# Substitutions in a minibinder against a GNAT family N-acetyltransferase

## The starting design

The starting design is a 78-residue minibinder that lays its second helix across the strands and adjoining loops of a GNAT family N-acetyltransferase. All structures and binding outcomes described here are computed predictions, not laboratory measurements.

Target sequence: MADWELRPAEDADVEQIAELRAVTMRPDLERLGRFDPDRVRQRLRNGFAAEHTWVIEVEGAFAGCVALRPDVDAHWLEHFYLDPRWHGRGIGSAVLGTLLERCDREHLVVRVNVLHGSRARWLYERHGFTAVTETPVDIFMLRAPR

Starting binder sequence: MRYVRLTKAEHNRLKRRAVRLYRRAKREGRLTPELALGKAKASIILDAAPKNPGDGIVLIKEEDFRVILAFFAAAGDD

The predicted pose of the binder on its target:
């Protein structure tokens, strides 16, 4: 497996992350008839919080991101994007596993929303998330700490 | 598929009640893992429910509404 690391995100990362969101979400959003190139980027900018976000680096270069935002009764796993050139190598699963080990040590319930029909659903299910409910656009998933 | 229909006010009241019961249980040392999970599920359902833009009516699947009621019963509707 290629060497990967997490570093805290900075405000300067926001535009690179917004571009990655557009690239990675485009296939699912187009399938759902909901891809808007400006809105997809602006949604990231509006929701970005560096203090809850890590950048995924692979071989010393920007490769993706993930956020874990606290809420009243759970933490939100959000903005989990990986550059397509690193897909299929187990990096996404390894990053997710590392974060969820931290969540288990802290006894955190974790939420994630997944676009309906997205292959990401299977990744989350392998890591102990289950679907609670869904709409035509989103599947709302939850994971109890182990 | 059967739905429960809620006004905007009723939906907001359920959200507030879920938070209140959760915080009380936590403060009183009664927050078990099962109760915390029930609250998390209830919150997801309440947050996910679509709102009609015109009249603000919120539709919740009947089976999802039962999950919310189960949390209320477990949390302190004694």
């Amino acid at each position: 497996m290629a060497d990967w690391e997490l570093r805290p995100a900075e405000d300067a990362d926001v535009e690179q992350i917004a571009e990655l969101r557009a690239v990675t979400m485009r296939p699912d959003l187009e399938r759902l008839g909901r891809f808007d190139p400006d809105r997809v980027r602006q949604r990231l900018r509006n929701g970005f919080a560096a203090e809850h976000t890590w950048v995924i680096e692979v071989e010393g270069a920007f490769a993706g991101c993930v956020a874990l935002r606290p809420d009243v009764d759970a933490h939100w796993l959000e903005h989990f994007y990986l550059d397509p050139r690193w897909h299929g190598r187990g990096i996404g699963s390894a990053v997710l596993g590392t974060l969820l080990e931290r969540c288990d040590r802290e006894h955190l319930v974790v939420r994630v929303n997944v676009l309906h029909g997205s292959r990401a659903r299977w990744l989350y299910e392998r890591h102990g998330f289950t679907a609670v409910t869904e709409t035509p656009v989103d599947i709302f998933m939850l994971r109890a700490p182990r | 598929m059967r739905y429960v229909r809620l006004t905007k006010a009723e939906h907001n009241r359920l959200k507030r009640r879920a938070v209140r019961l959760y915080r009380r249980a936590k403060r009183e040392g009664r927050l078990t893992p099962e109760l915390a999970l029930g609250k998390a599920k209830a919150s997801i359902i309440l947050d996910a429910a679509p709102k009609n833009p015109g009249d603000g009516i919120v539709l919740i699947k009947e089976e999802d509404f039962r999950v919310i009621l189960a949390f209320f019963a477990a949390a302190g509707d004694d």

Along helix 2, binder residues L37, A40, K41, I44, I45 and A48 cover a largely nonpolar target patch formed by V132, F140 and L142. Binder K39 and D47 form salt bridges with target D73 and R111, respectively. Outside this helix, binder Y22 rests against target D73, while binder K61 and D64 hydrogen-bond to the target strand bearing T133 and E134.

Each mutant is made from, and compared with, the incumbent, meaning the best design so far.

## I44W

Binder I44, in helix 2, contacts target R111, V132, F140 and L142. I44W is likely a major setback. The mutant has no reliably predicted binding position, perhaps because the large indole cannot fit where isoleucine sits.

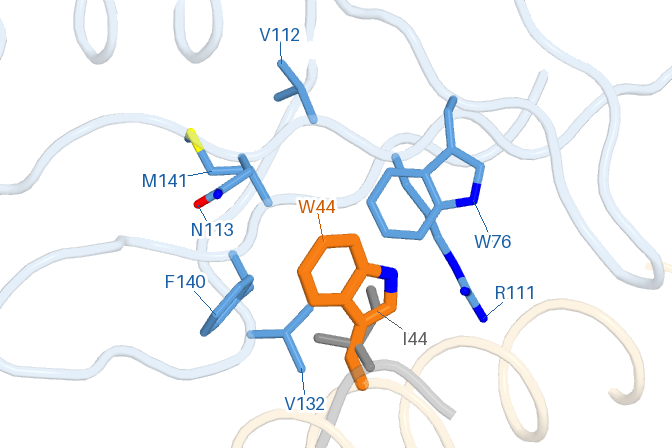
I44W near target R111, V132 and F140, with the old side chain gray, the new one orange and target residues blue. In every panel, a dashed line is a polar contact in that particular model; the text counts only contacts that most of the models share.

## I44T/K61P

This mutant puts threonine at the same position and replaces K61 in strand 2, which hydrogen-bonds to the backbone of target E134. Benchmarked against the incumbent, it ranks about equally for predicted binding and is not kept. T44 retains target V132 and F140, loses L142 and hydrogen-bonds to R111, while P61 makes no lasting contact. The new bond may offset the losses, but the two effects cannot be separated.

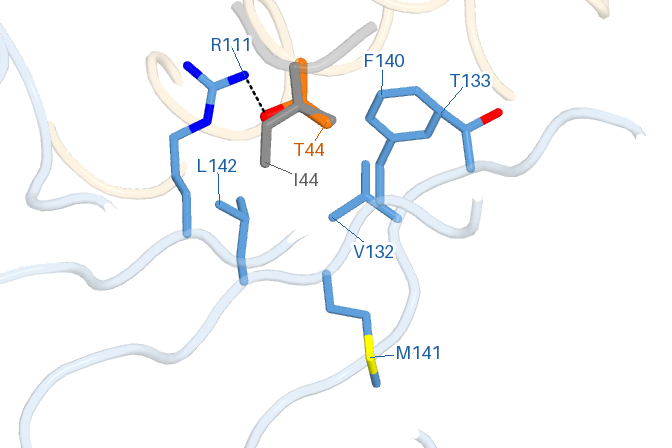
I44T with target R111, V132, F140 and L142.

## A40F

Binder A40, in helix 2, lies against target L142. The short version for A40F: likely worse binding. The ring reaches target D73 and V109 as well as L142, but binder Y22 loses D73 and binder K41 loses L142. The added bulk seems to displace its neighbours.

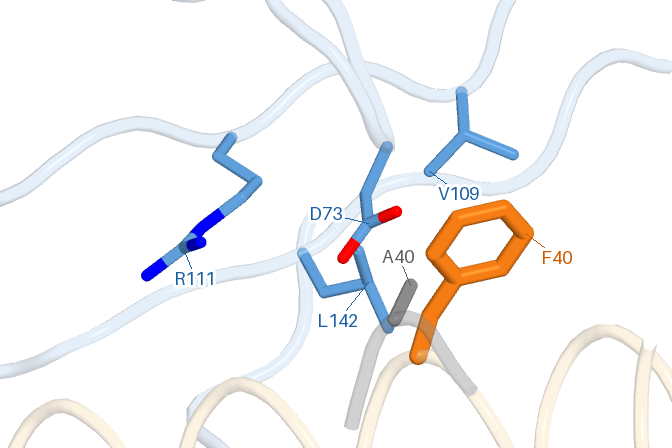
A40F with target D73, V109, R111 and L142.

## D64I

Binder D64, in helix 3, hydrogen-bonds to target T133. It would seem that D64I leaves predicted affinity much lower. Isoleucine cannot make that bond and only grazes target V132, while binder I45 loses contact with T133. The aspartate may help seat this edge of the interface.

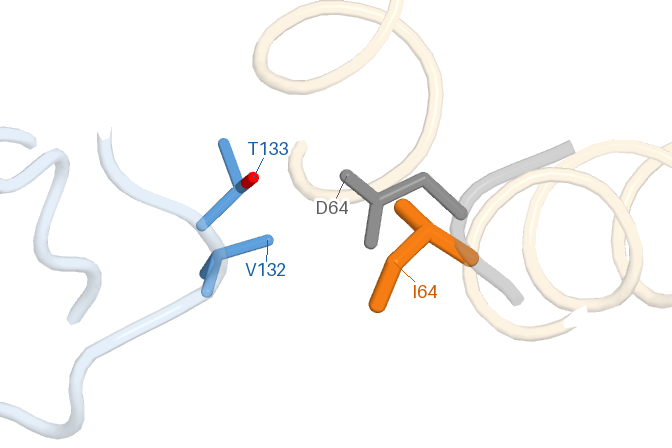
D64I with target V132 and T133.

## Y22R

Binder Y22, in helix 1, rests against target D73. Here Y22R raises predicted binding, and the mutant becomes the incumbent. Arginine forms a salt bridge with D73 and a hydrogen bond to the backbone of target V72, and binder L37 gains contact with target V109. A long cationic donor probably suits this acidic loop better than an aromatic ring does.

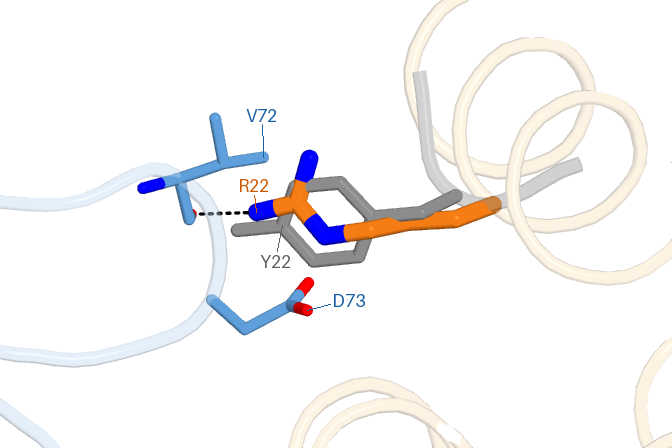
Y22R with target V72 and D73.

## L37V/S43R

Both positions lie in helix 2. In the incumbent, L37 touches target V109, L142 and A144, and S43 hydrogen-bonds to target D73. L37V/S43R is likely an improvement, and both substitutions join Y22R in the new incumbent. Of the leucine's partners, V37 keeps only A144. R43 lies along D73 and forms salt bridges with it and target D71, despite the nearby positive charge of target R111. These bridges could explain the gain, although neither substitution is tested alone.

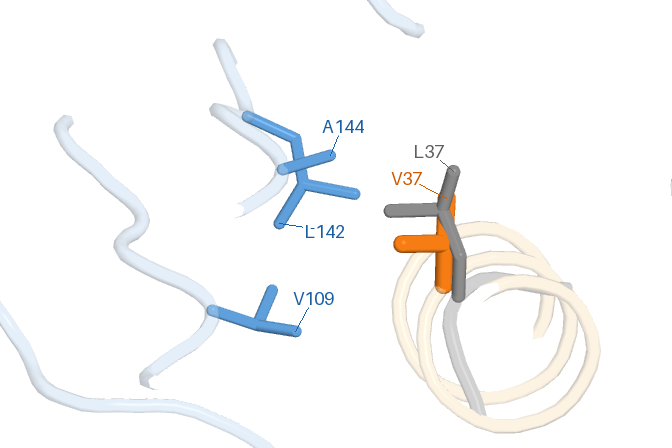
L37V with target V109, L142 and A144.

## G38K/L69E

Neither G38 in helix 2 nor L69 in helix 3 holds a stable contact with the target. Against the incumbent, G38K/L69E ranks about equally for predicted binding and is set aside. Neither new residue engages the target, so the added charges presumably find no partner there.

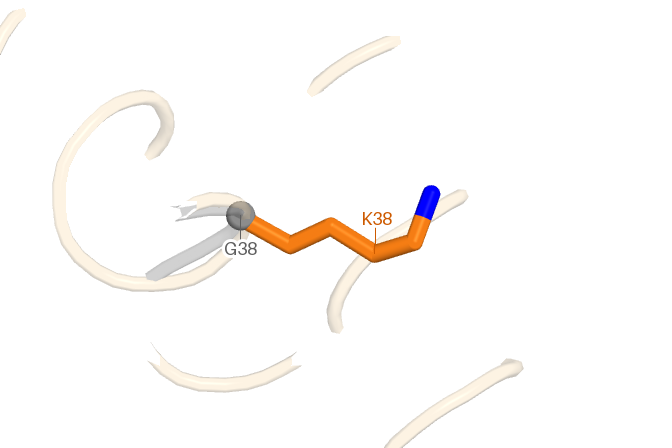
G38K, with no target residue close enough to draw.

## K41I

Binder K41, in helix 2, lies against target V132 and L142. The short version for K41I: likely far worse binding. The complex can no longer be modelled with confidence. Lysine's slender, flexible chain may cover these nonpolar residues in a way that β-branched isoleucine cannot.

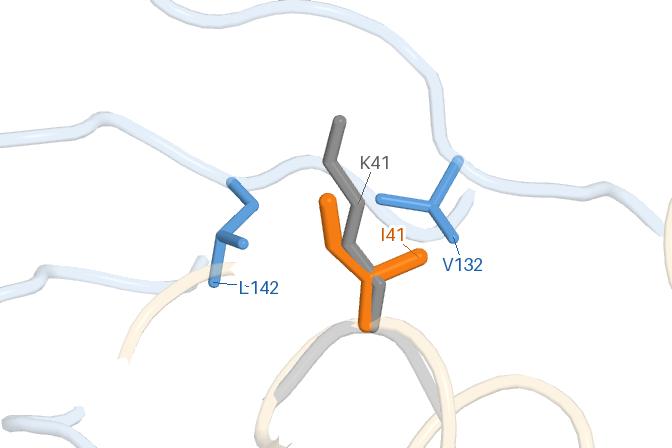
K41I, superposed on the earlier design's pose, with target V132 and L142.

## K41I/K61P

K41I now accompanies proline in place of binder K61, the partner of the target's E134 backbone. It would seem that the pair leaves predicted affinity far lower. Again no dependable binding position emerges. Since K41I does this alone, the result says little about proline beyond its failure to compensate.

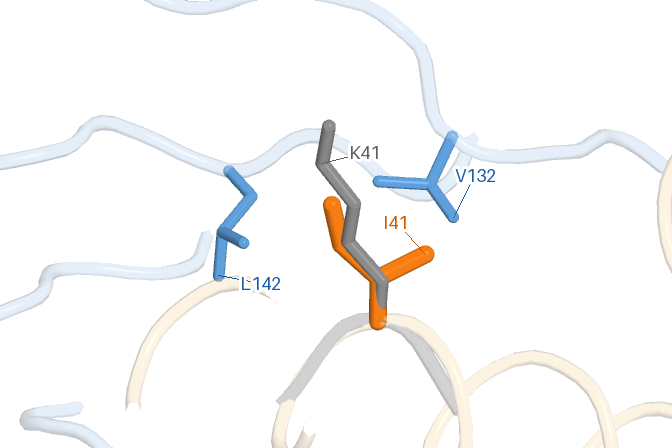
K41I from the double mutant, superposed on the earlier design's pose, with target V132 and L142.

## I44T

Threonine alone now replaces binder I44, which still contacts target R111, V132, F140 and L142. Here I44T sharply lowers predicted binding, and the binder's placement becomes uncertain. A polar group may be costly on this nonpolar patch, yet the same substitution was tolerated alongside K61P in the starting design. Its effect apparently depends on the surrounding sequence, in a way the contacts do not explain.

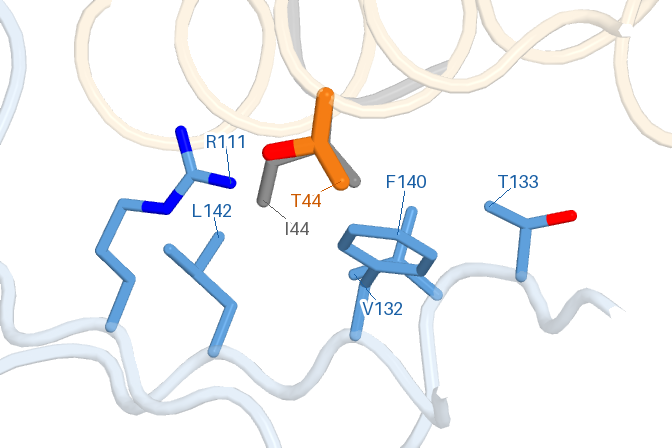
I44T, superposed on the earlier design's pose, with target R111, V132, F140 and L142.

## P50Q

Binder P50 sits in a loop and has no persistent target contact. P50Q is likely a wash, and the incumbent stands. Glutamine brushes target T135 and P136, probably too lightly to matter.

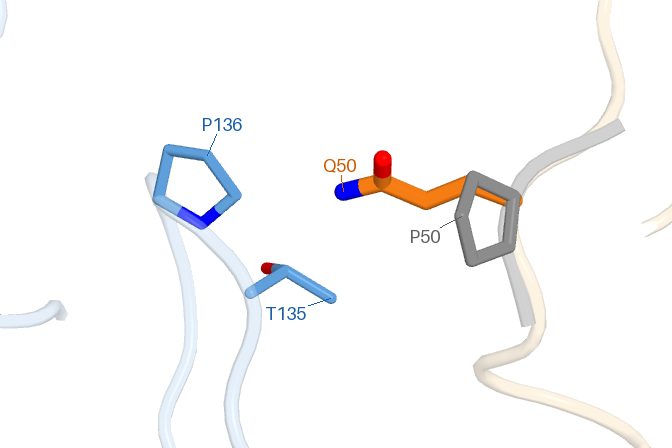
P50Q with target T135 and P136.

## A40L/K41Y

In helix 2, A40 touches target L142, and K41 touches both V132 and L142. Benchmarked against the incumbent, A40L/K41Y ranks far lower for predicted binding. No trustworthy arrangement of the complex is found. Crowding around L142 would fit the A40F and K41I results, but neither substitution can be singled out.

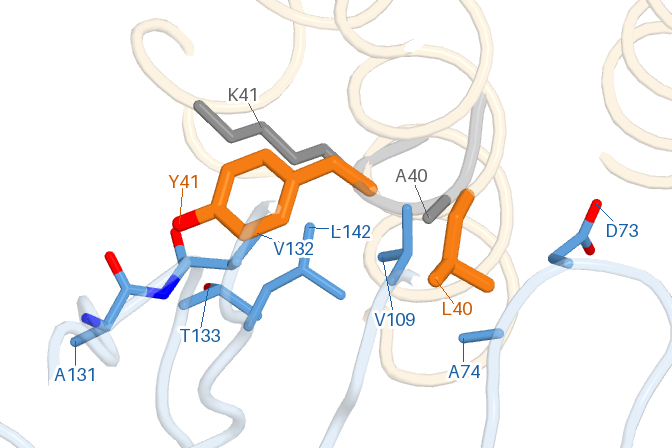
A40L/K41Y, superposed on the earlier design's pose, with target residues including D73, V109, V132 and L142.

## G38K/I44V

In helix 2, lysine replaces G38, which has no target partner, and valine shortens I44, which contacts target R111, V132, F140 and L142. The short version for G38K/I44V: likely no change, so the incumbent remains. K38 stays unengaged, and V44 keeps all but L142. The salt bridge from binder D47 to target R111, absent in the incumbent, returns. Valine is close to threonine in shape, so its nonpolar character may be what this background requires.

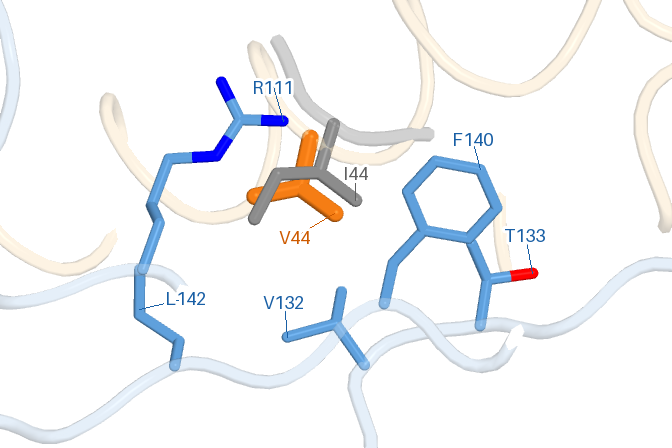
I44V with target R111, V132, F140 and L142.

## D55T

Binder D55 lies in a loop without a regular target partner. It would seem that D55T leaves predicted affinity about where it was, and it is not adopted. Threonine is equally detached, suggesting that this position contributes little.

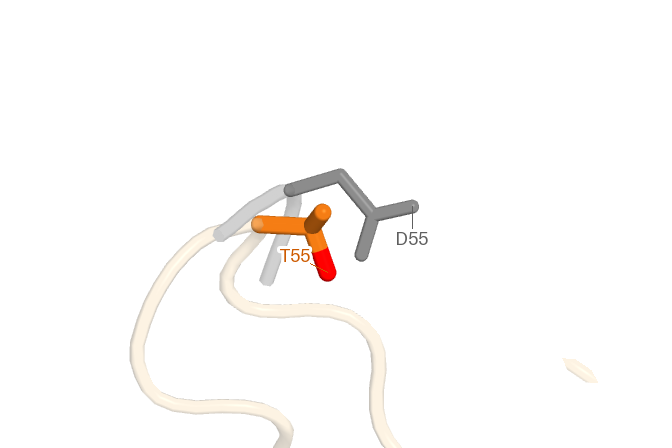
D55T, with no target residue near enough to show.

## D64P

Proline replaces binder D64 in helix 3, the hydrogen-bond partner of target T133. Here D64P lowers predicted binding. Proline makes only glancing contact with T133, binder K61 loses its bond to the target's E134 backbone, and binder R43 no longer lies snugly along target D73. As with D64I, removing the polar anchor appears to unsettle other contacts.

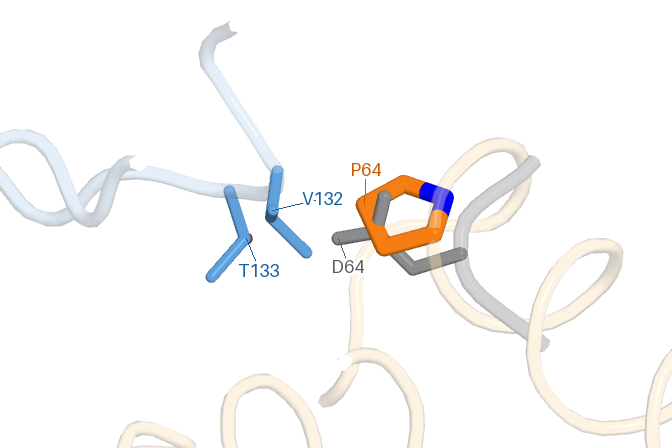
D64P with target V132 and T133.

## K61Y

Binder K61, in strand 2, donates a hydrogen bond to the backbone of target E134. K61Y is likely a severe setback. Tyrosine merely skims target T133 and E134. The lost bond may not be the whole reason, since I44T/K61P lost it without evident cost. The ring's bulk or the changed background may also matter.

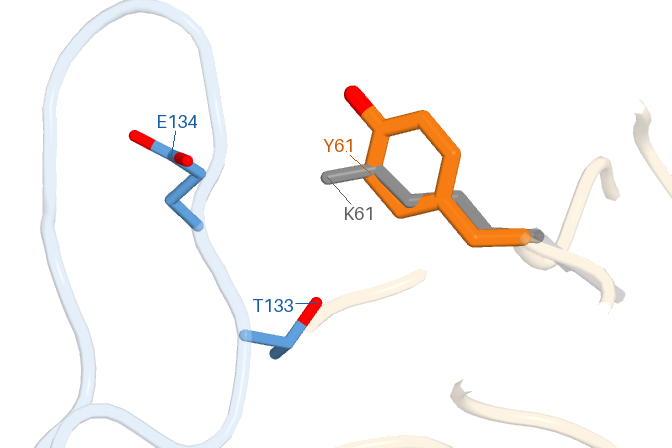
K61Y with target T133 and E134.

## The final design and what the target favors

The best design carries Y22R/L37V/S43R. It ranks far above the starting design for predicted binding, and its interface is modelled with confidence.

Final binder sequence: MRYVRLTKAEHNRLKRRAVRLRRRAKREGRLTPELAVGKAKARIILDAAPKNPGDGIVLIKEEDFRVILAFFAAAGDD

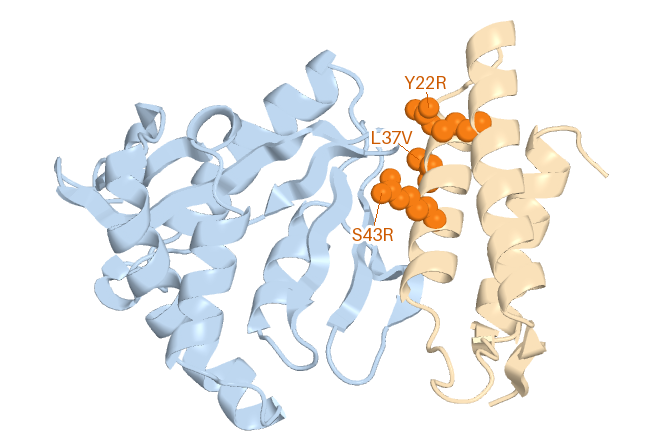
The final complex, with the target pale blue, the binder pale orange and the side chains that differ from the start as orange spheres.

The predictions favor long, positive side chains facing target D71 and D73. Arginine at binder position 22 has the clearest support, and arginine at 43, tested only with valine at 37, joins K39 in pairing with these acids.

Over target V132, F140 and L142, the models favor a close fit: a small residue at binder 40, a flexible lysine at 41 and a medium, nonpolar side chain at 44, either isoleucine or probably valine. Binder I45 and A48 complete this surface but are untested. At the edge, the preferred polar partners for target T133 and the E134 backbone are binder D64 and K61.

The predictions argue against extra bulk at binder 40 or 44, isoleucine at 41, threonine at 44 in the final background, tyrosine at 61 and nonpolar replacements at 64. The substitutions tried at 38, 50, 55 and 69, which have little or no target contact, bring no predicted gain.